Residue changes in a designed minibinder against a CheW-like domain protein

The target is a CheW-like domain-containing protein from an unclassified member of the Acidobacteriota.

Target sequence: MKPLDSILLLKSGQSLFGIELRYIREISSDFSIFPLPAKLANISHLALLRGIPFAVVSSEYFLQIEHKVREKLVVLIGQMGIFVDEAVQSISPEQLSIQENGAESGNSFVKQVVQYRNRIIPILDIQAILNDQPDFEFISI

Starting binder sequence: PTIDDLLRAGNRPVARLLAFLFARAALKRVERGESKAEVLREFKRKLEERPSYKGVAEEFERRLLAS

Computed backbone of the complex, before any changes:
Amino acid sequence: MKPLDSILLLKSGQSLFGIELRYIREISSDFSIFPLPAKLANISHLALLRGIPFAVVSSEYFLQIEHKVREKLVVLIGQMGIFVDEAVQSISPEQLSIQENGAESGNSFVKQVVQYRNRIIPILDIQAILNDQPDFEFISI
Amino acid sequence: PTIDDLLRAGNRPVARLLAFLFARAALKRVERGESKAEVLREFKRKLEERPSYKGVAEEFERRLLAS
Repeated sequence: MKPLDSILLLKSGQSLFGIELRYIREISSDFSIFPLPAKLANISHLALLRGIPFAVVSSEYFLQIEHKVREKLVVLIGQMGIFVDEAVQSISPEQLSIQENGAESGNSFVKQVVQYRNRIIPILDIQAILNDQPDFEFISI
Repeated sequence: PTIDDLLRAGNRPVARLLAFLFARAALKRVERGESKAEVLREFKRKLEERPSYKGVAEEFERRLLAS
């Protein structure tokens, strides 16, 4: 297992989660949102940022977060993105205690579960998310 | 504007991303044992029901056949 990179602590509704900084390209509030013409399990929208489209991953699918938060787009590698309410802070790995690896967490899209101070934070497995092949159903294209 | 509007205007980056997403979904069905030729025909027919998606369908076909 590779050691954790520094993480960006993110908030969606009441949920906290982390993404390793090496996967993050930028964070923006200046984007346009487009619904998909098909029902994909793992992709909720397309977002355009300066004319470049990004596939927005579904936090409901990957993290079981029910809120439809769209305040900020965290742009990831692979033309992917995720909506969040807030980018809280970056945290270096020496500030974290590893609690569980992904296999122990029960969620295959979580690389590790860590503790930061008194908070338990799932760290997303971006490679697993990028490699996920969605089930789909066309929505009356 | 809608995705249809963007595609009708010839937005190739949007068409390529959509084709990529559909190709990944199609490959999952092939991996599960469906015929690639049948999956290609089904997806292409559905995409081409909308004229603005012709470019998406062409890029989808190219990407699926190359995989």

Every structure and every change in binding described here was predicted, not measured.

The first variant, R24L/K28Q, was predicted to diminish binding severely, so the parent sequence stayed as it was. Both positions lie on helix 2 of the binder. In the parent, the side chain of Arg24 hydrogen-bonded to the backbone of target residues Leu130, Asn131 and Asp132, and it also lay against Asn131. Lys28 made a similar side-chain hydrogen bond to the backbone of target Gln133. The variant could not be placed reliably on the target, so its new contacts cannot be read. Leucine has no polar group with which to replace the hydrogen bonds of Arg24, which may account for part of the loss. Glutamine is still polar but lacks lysine's positive charge. The two changes were not separated.

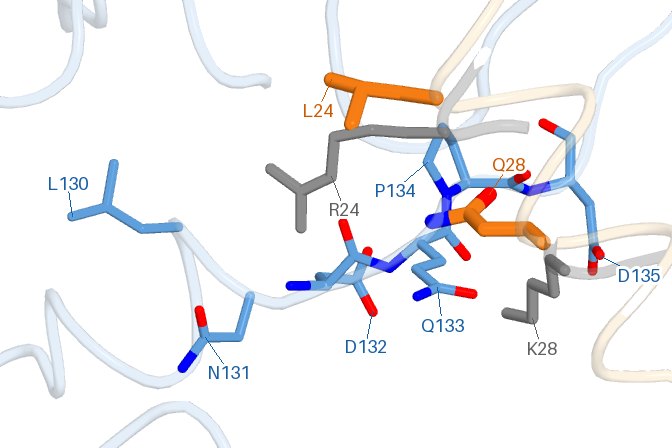
R24L and K28Q in the binder, with the variant laid onto the earlier design's pose; the old side chains are gray, the new ones orange, and target residues Leu130 to Asp135 blue. Throughout, dashed lines are the polar contacts of just the one model drawn; a bond that most other predictions lack is treated as absent in the text.

The second variant, L6D/K46R, was also expected to be a much weaker binder than the parent sequence, and neither change was kept. Leu6, on helix 1, rested against target Phe34. Asp6 made only marginal contact with Phe34 and Leu48 of the target. On helix 3, Arg46 kept the contact that Lys46 had made with target Phe138. The likelier source of the trouble is therefore Asp6, since a charged side chain is a poor match for a greasy surface, although the pair was tested only together.

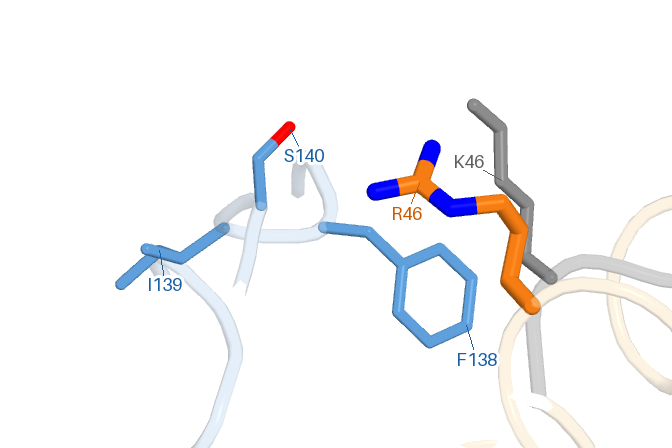
K46R on helix 3 of the binder, beside target residues Phe138, Ile139 and Ser140.

The third variant, T2N/R24I, was predicted to be highly damaging, and the parent sequence was again unchanged. Thr2, in the loop at the start of the binder, had made only a passing contact with target Phe34. Arg24 held the hydrogen bonds to the backbone of Leu130, Asn131 and Asp132 already described. Once more the model gave no trustworthy placement, so the lost contacts cannot be traced one by one. Isoleucine, like leucine, cannot form those side-chain hydrogen bonds. Two different greasy replacements at position 24 thus appeared in variants with large predicted losses, each time alongside another change.

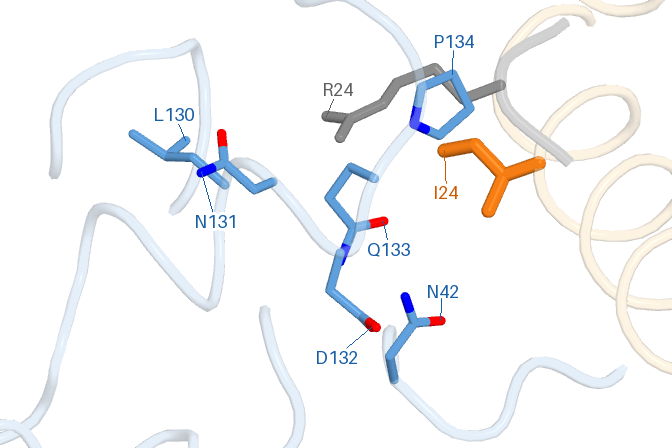
R24I on helix 2 of the binder, with target residues Asn42 and Leu130 to Pro134.

The fourth variant, P1Q/F20R, was a better predicted binder, and both changes were carried into the parent sequence. At the first residue, glutamine kept the contact with target Phe34 that proline had made. Phe20, on helix 2, had no steady contact with the target, whereas the side chain of Arg20 hydrogen-bonded to the backbone of target Gly78. Elsewhere, binder Leu17 lost its contact with target Leu46. The new hydrogen bond is a plausible reason for the gain, but the two changes came as a pair and neither can be given the credit alone.

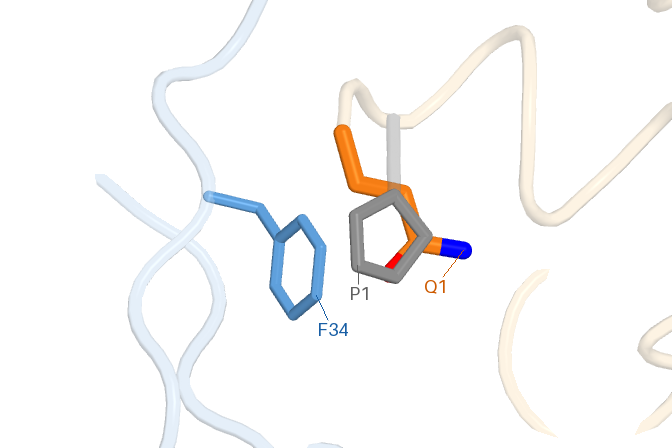
P1Q in the first loop of the binder, beside target residue Phe34.

The fifth variant, L27R/F43Y, was predicted to bind about as well as the parent sequence, and it was not adopted. Position 27, on helix 2, had no steady target contact as either leucine or arginine. Position 43, on helix 3, lay against target Phe136 both before and after the change. Tyrosine keeps the aromatic ring of phenylalanine, which fits the lack of any clear effect.

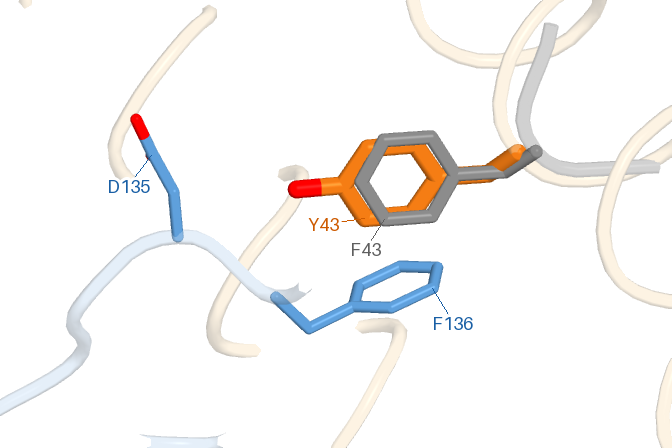
F43Y on helix 3 of the binder, with target residues Asp135 and Phe136.

The sixth variant, L17I/R50M, was predicted to be tolerated, with no clear gain or loss, and the parent sequence remained in place. Leu17, on helix 2, touched target residues Pro53, Phe54 and Ala55. Ile17 kept all three and added Leu46 and Gln79. Arg50, in the loop before helix 4, had touched Pro37 and Ile141 of the target and hydrogen-bonded through its side chain to the backbone of Ile139. Met50 gave up that hydrogen bond and the contact with Pro37, but it reached Phe138 and kept Ile141. Leucine and isoleucine are similar in size and greasiness, so an even result at position 17 is unsurprising.

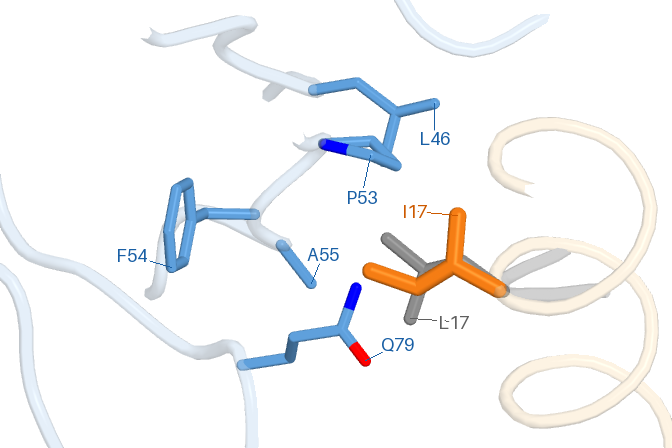
L17I on helix 2 of the binder, with target residues Leu46, Pro53, Phe54, Ala55 and Gln79.

The seventh variant, L27V/R32K, left predicted binding essentially unchanged, and neither change was carried forward. Both positions are on helix 2, and neither had a steady contact with the target before or after. Lysine also preserves the positive charge of arginine. With so little touching the target at these two places, a flat result is what the contacts would suggest.

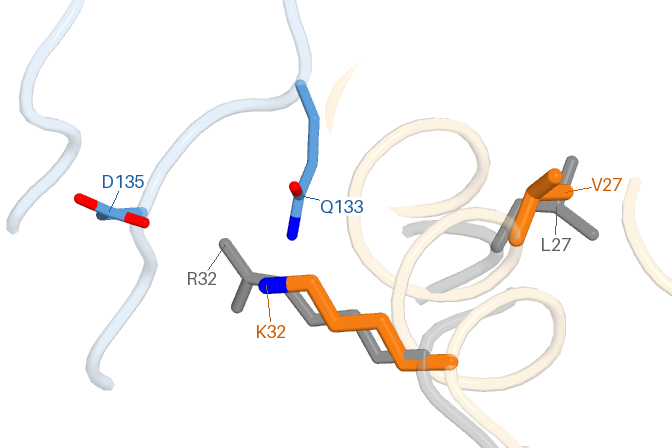
R32K and L27V on helix 2 of the binder, with target residues Gln133 and Asp135.

The eighth variant, L6D/L17R, was expected to be a far weaker binder, and the parent sequence was retained. Asp6 lost the contact with target Phe34 and had only a fleeting one with Gly51. Arg17 left Pro53, Phe54 and Ala55, touched Met80 instead, and hydrogen-bonded through its side chain to the backbone of Leu130. The whole binder shifted on the target. Binder Gln1 and Pro13 lost Phe34 and Pro53 respectively, while Ile3 exchanged Leu36 for Leu48, Leu7 met Phe34, and Pro13 met Gln79. Two charges placed where greasy side chains had been probably disfavored the original arrangement, though their separate shares are unknown.

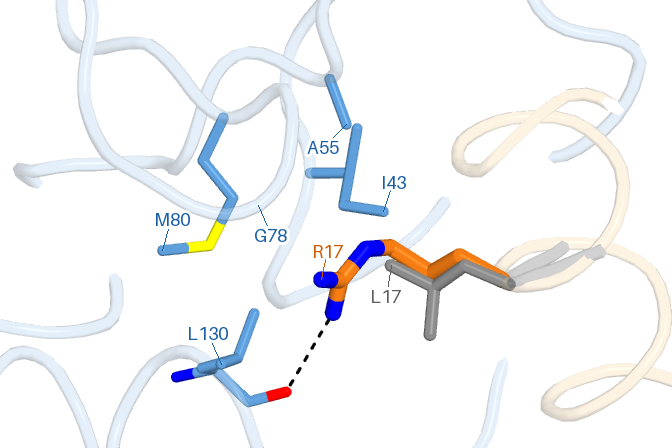
L17R on helix 2 of the binder, with the old binder laid onto the new pose and target residues Ile43, Ala55, Gly78, Met80 and Leu130 shown.

The ninth variant, Q1I/V14T, was predicted to weaken binding greatly, and the parent sequence did not change. Ile1 still lay against target Phe34, as Gln1 had. Val14, on helix 2, had a firm contact with target Pro53, whereas Thr14 made only faint contact with Pro53 and Leu46. Binder Phe43 gained a contact with Phe138. Threonine is close to valine in size but more polar, so it may suit this greasy spot less well. That seems a modest cause for so large a predicted loss, and the contacts do not fully explain it.

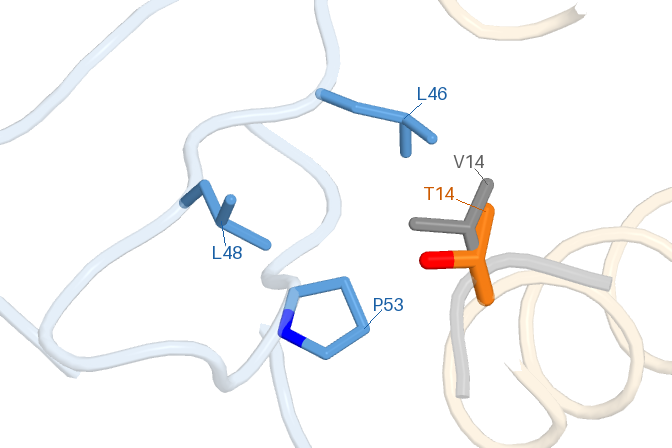
V14T on helix 2 of the binder, with target residues Leu46, Leu48 and Pro53.

The tenth variant, L18W/K28Q, was predicted to be strongly damaging, and both changes were dropped. On contacts alone this is puzzling. Leu18, on helix 2, had touched target Leu46, and Trp18 touched Leu36 and Pro37 as well. Gln28 kept the contact with target Gln133 and added a side-chain hydrogen bond to its backbone, while binder Arg24 also gained a contact with Gln133. The extra contacts do not explain the loss. K28Q had now appeared in two variants with large predicted losses, but always with a partner, so its own effect remains open.

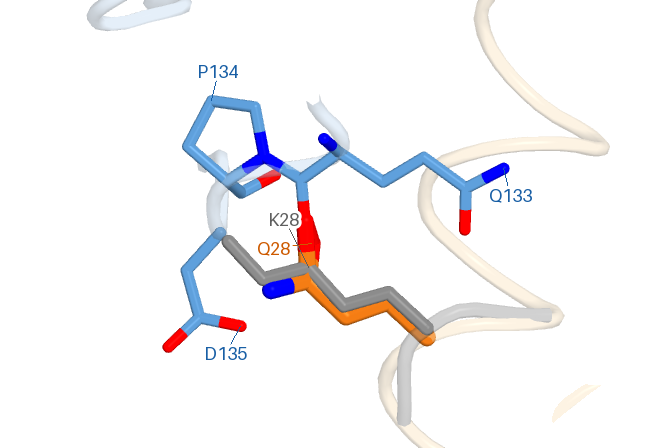
K28Q on helix 2 of the binder, with target residues Gln133, Pro134 and Asp135.

The eleventh variant, L6V/R50H, was a poorer predicted binder than the parent sequence, which stood unaltered. Val6 kept the contact with target Phe34, but neighboring Ile3 of the binder lost Leu36 and Leu46. His50 kept Ile141 and lost both Pro37 and the hydrogen bond to the backbone of Ile139. Met50 had lost those same two contacts in a variant with no clear change in predicted binding, so their absence is not a sufficient explanation. Valine is smaller than leucine and may fill the space on helix 1 less completely, but the pair leaves this unsettled.

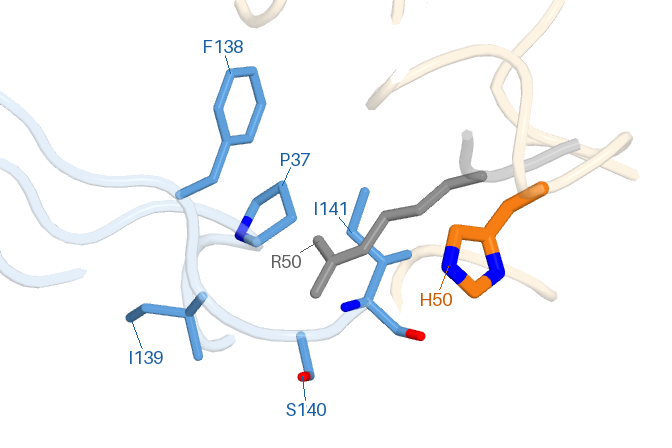
R50H in the loop before helix 4 of the binder, with target residues Pro37 and Phe138 to Ile141.

The twelfth variant, E31L/R32Y, was predicted to be tolerated, neither better nor worse to any clear degree, and it was not carried forward. Leu31 made only slight contact with target Gln133, and position 32 had no steady target contact as arginine or tyrosine. Around them, binder Leu17 met Leu46, and Arg24 gained a contact with Asn131 and a side-chain hydrogen bond to its backbone, while Phe22 lost Phe138. These small exchanges came with no net predicted benefit.

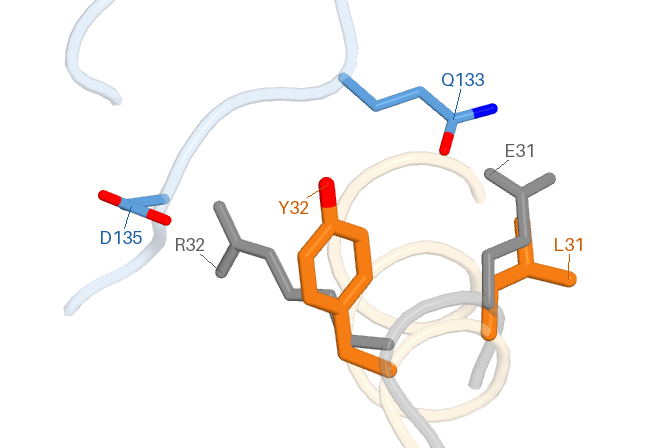
R32Y and E31L on helix 2 of the binder, with target residues Gln133 and Asp135.

The thirteenth variant, F22I/L47M, was predicted to boost binding, and both changes joined the parent sequence. Phe22, on helix 2, had touched target residues Ala38, Phe136 and Phe138, while the smaller Ile22 kept only Phe136. On helix 3, Leu47 had touched Phe138, and Met47 touched both Phe136 and Phe138. Nearby, the side chain of binder Lys46 gained a hydrogen bond to the backbone of Phe136, and Arg24 gained a contact with Gln133, while Arg50 lost Ile141. Methionine's longer side chain may help it reach both aromatic residues, but the gain belongs to the pair as tested.

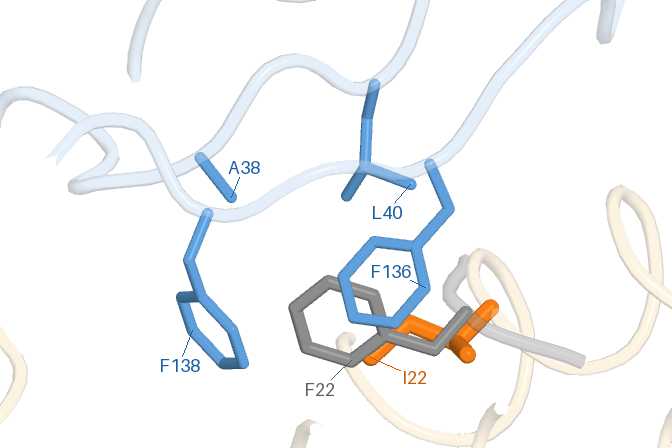
F22I on helix 2 of the binder, with target residues Ala38, Leu40, Phe136 and Phe138.

The fourteenth variant, F43Y/Y53W, was predicted to be advantageous, and both changes were carried forward. Tyr43 kept the contact with target Phe136 and added a side-chain hydrogen bond to its backbone. On helix 4, Tyr53 had touched Phe138, and the larger Trp53 touched Pro37 as well. Some contacts went the other way: binder Leu21 lost Ala55, Lys46 lost its side-chain packing against Phe136, and Arg50 lost Pro37. F43Y had made no clear difference earlier, when paired with L27R, which hints that Trp53 mattered here. The parent sequence had changed in the meantime, however, so this is only a hint.

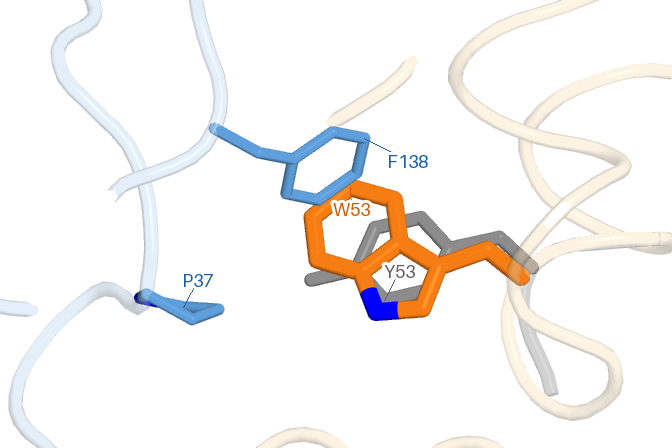
Y53W on helix 4 of the binder, with target residues Pro37 and Phe138.

The fifteenth variant, K46Y/R50M, was predicted to diminish binding, and the parent sequence was kept. The side chain of Lys46 had hydrogen-bonded to the backbone of target Phe136 and formed a salt bridge with Glu137. Tyr46 lost both and kept only the contact with Phe138. Position 50 touched Phe138 as either arginine or methionine. Binder Leu21 exchanged Leu40 and Ile43 for Ala55, Leu17 lost Gln79, and Ala25 and Tyr43 gained Phe136 and Phe138 respectively. Tyrosine carries no positive charge to pair with Glu137, and R50M had been tolerated earlier beside L17I, so K46Y is the likelier cause.

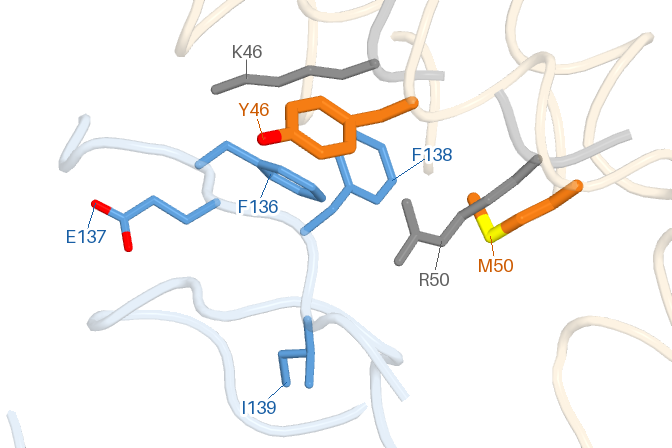
K46Y and R50M in the binder, with target residues Phe136, Glu137, Phe138 and Ile139.

The sixteenth variant, I3V/W53Y, was expected to be a weaker binder than the parent sequence, and neither change was adopted. Ile3, on helix 1, had touched target residues Phe34, Leu36, Pro37 and Leu46, while the smaller Val3 kept only Pro37 and Leu46. Tyr53 still touched Pro37 and Phe138, as Trp53 had, and binder Leu21 lost Ile43. The reduced greasy contact at position 3 may explain the result, but a cost from replacing the tryptophan cannot be excluded.

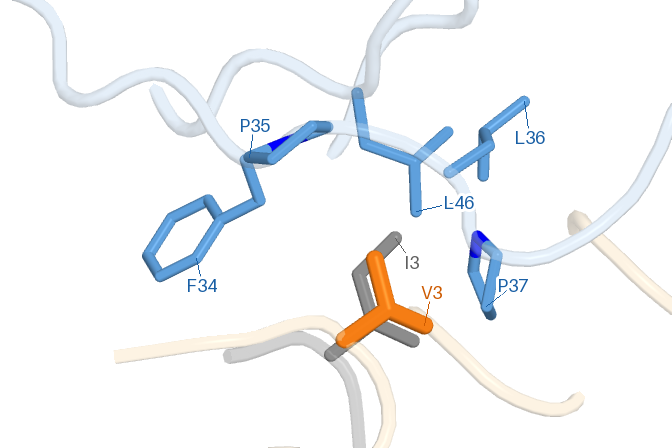
I3V on helix 1 of the binder, with target residues Phe34 to Pro37 and Leu46.

The best design overall was the parent sequence left after the sixteenth variant. It carried P1Q, F20R, F22I, L47M, F43Y and Y53W, and was predicted to bind far more strongly than the starting design.

Final binder sequence: QTIDDLLRAGNRPVARLLARLIARAALKRVERGESKAEVLREYKRKMEERPSWKGVAEEFERRLLAS

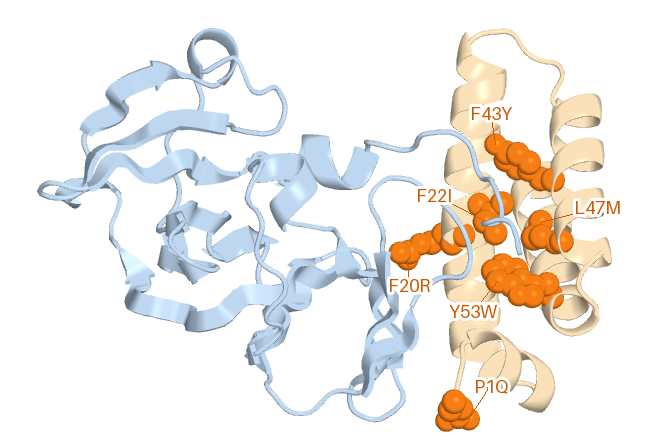
The whole final complex, with the target in pale blue, the binder in pale orange, and the side chains that differ from the starting design as orange spheres.

Taken together, the predictions favor a binder that presents greasy side chains to one part of this target and polar or positively charged ones to another. Binder positions 3, 6, 14, 17 and 18 faced a greasy patch that includes target residues Phe34, Leu46 and Pro53. Isoleucine at 3, leucine at 6 and valine at 14 look worth keeping. Leucine and isoleucine appeared interchangeable at 17. Aspartate at 6 is best avoided, as both variants containing it had large predicted losses. Arginine at 17 and tryptophan at 18 also look risky, though each was tried only once and with a partner.

Along target residues Leu130 to Gln133, the predictions favor side chains that can hydrogen-bond to the exposed backbone. Arginine at binder position 24 is the clearest case, since leucine and isoleucine both came with severe predicted losses. Keeping lysine at 28 is the cautious choice. Arginine at 20, which reached the backbone of Gly78, belonged to a favorable pair.

Near target residues Phe136 to Phe138, the favored set was tyrosine at 43, lysine at 46, methionine at 47 and tryptophan at 53. It combines aromatic or flexible greasy contact with a positive charge facing Glu137. Isoleucine at 22 also came with a predicted gain, but only together with methionine at 47. Positions 27, 31 and 32 tolerated the changes tried and seem to offer little leverage. Position 50 accepted methionine in one setting, while histidine there remains unresolved.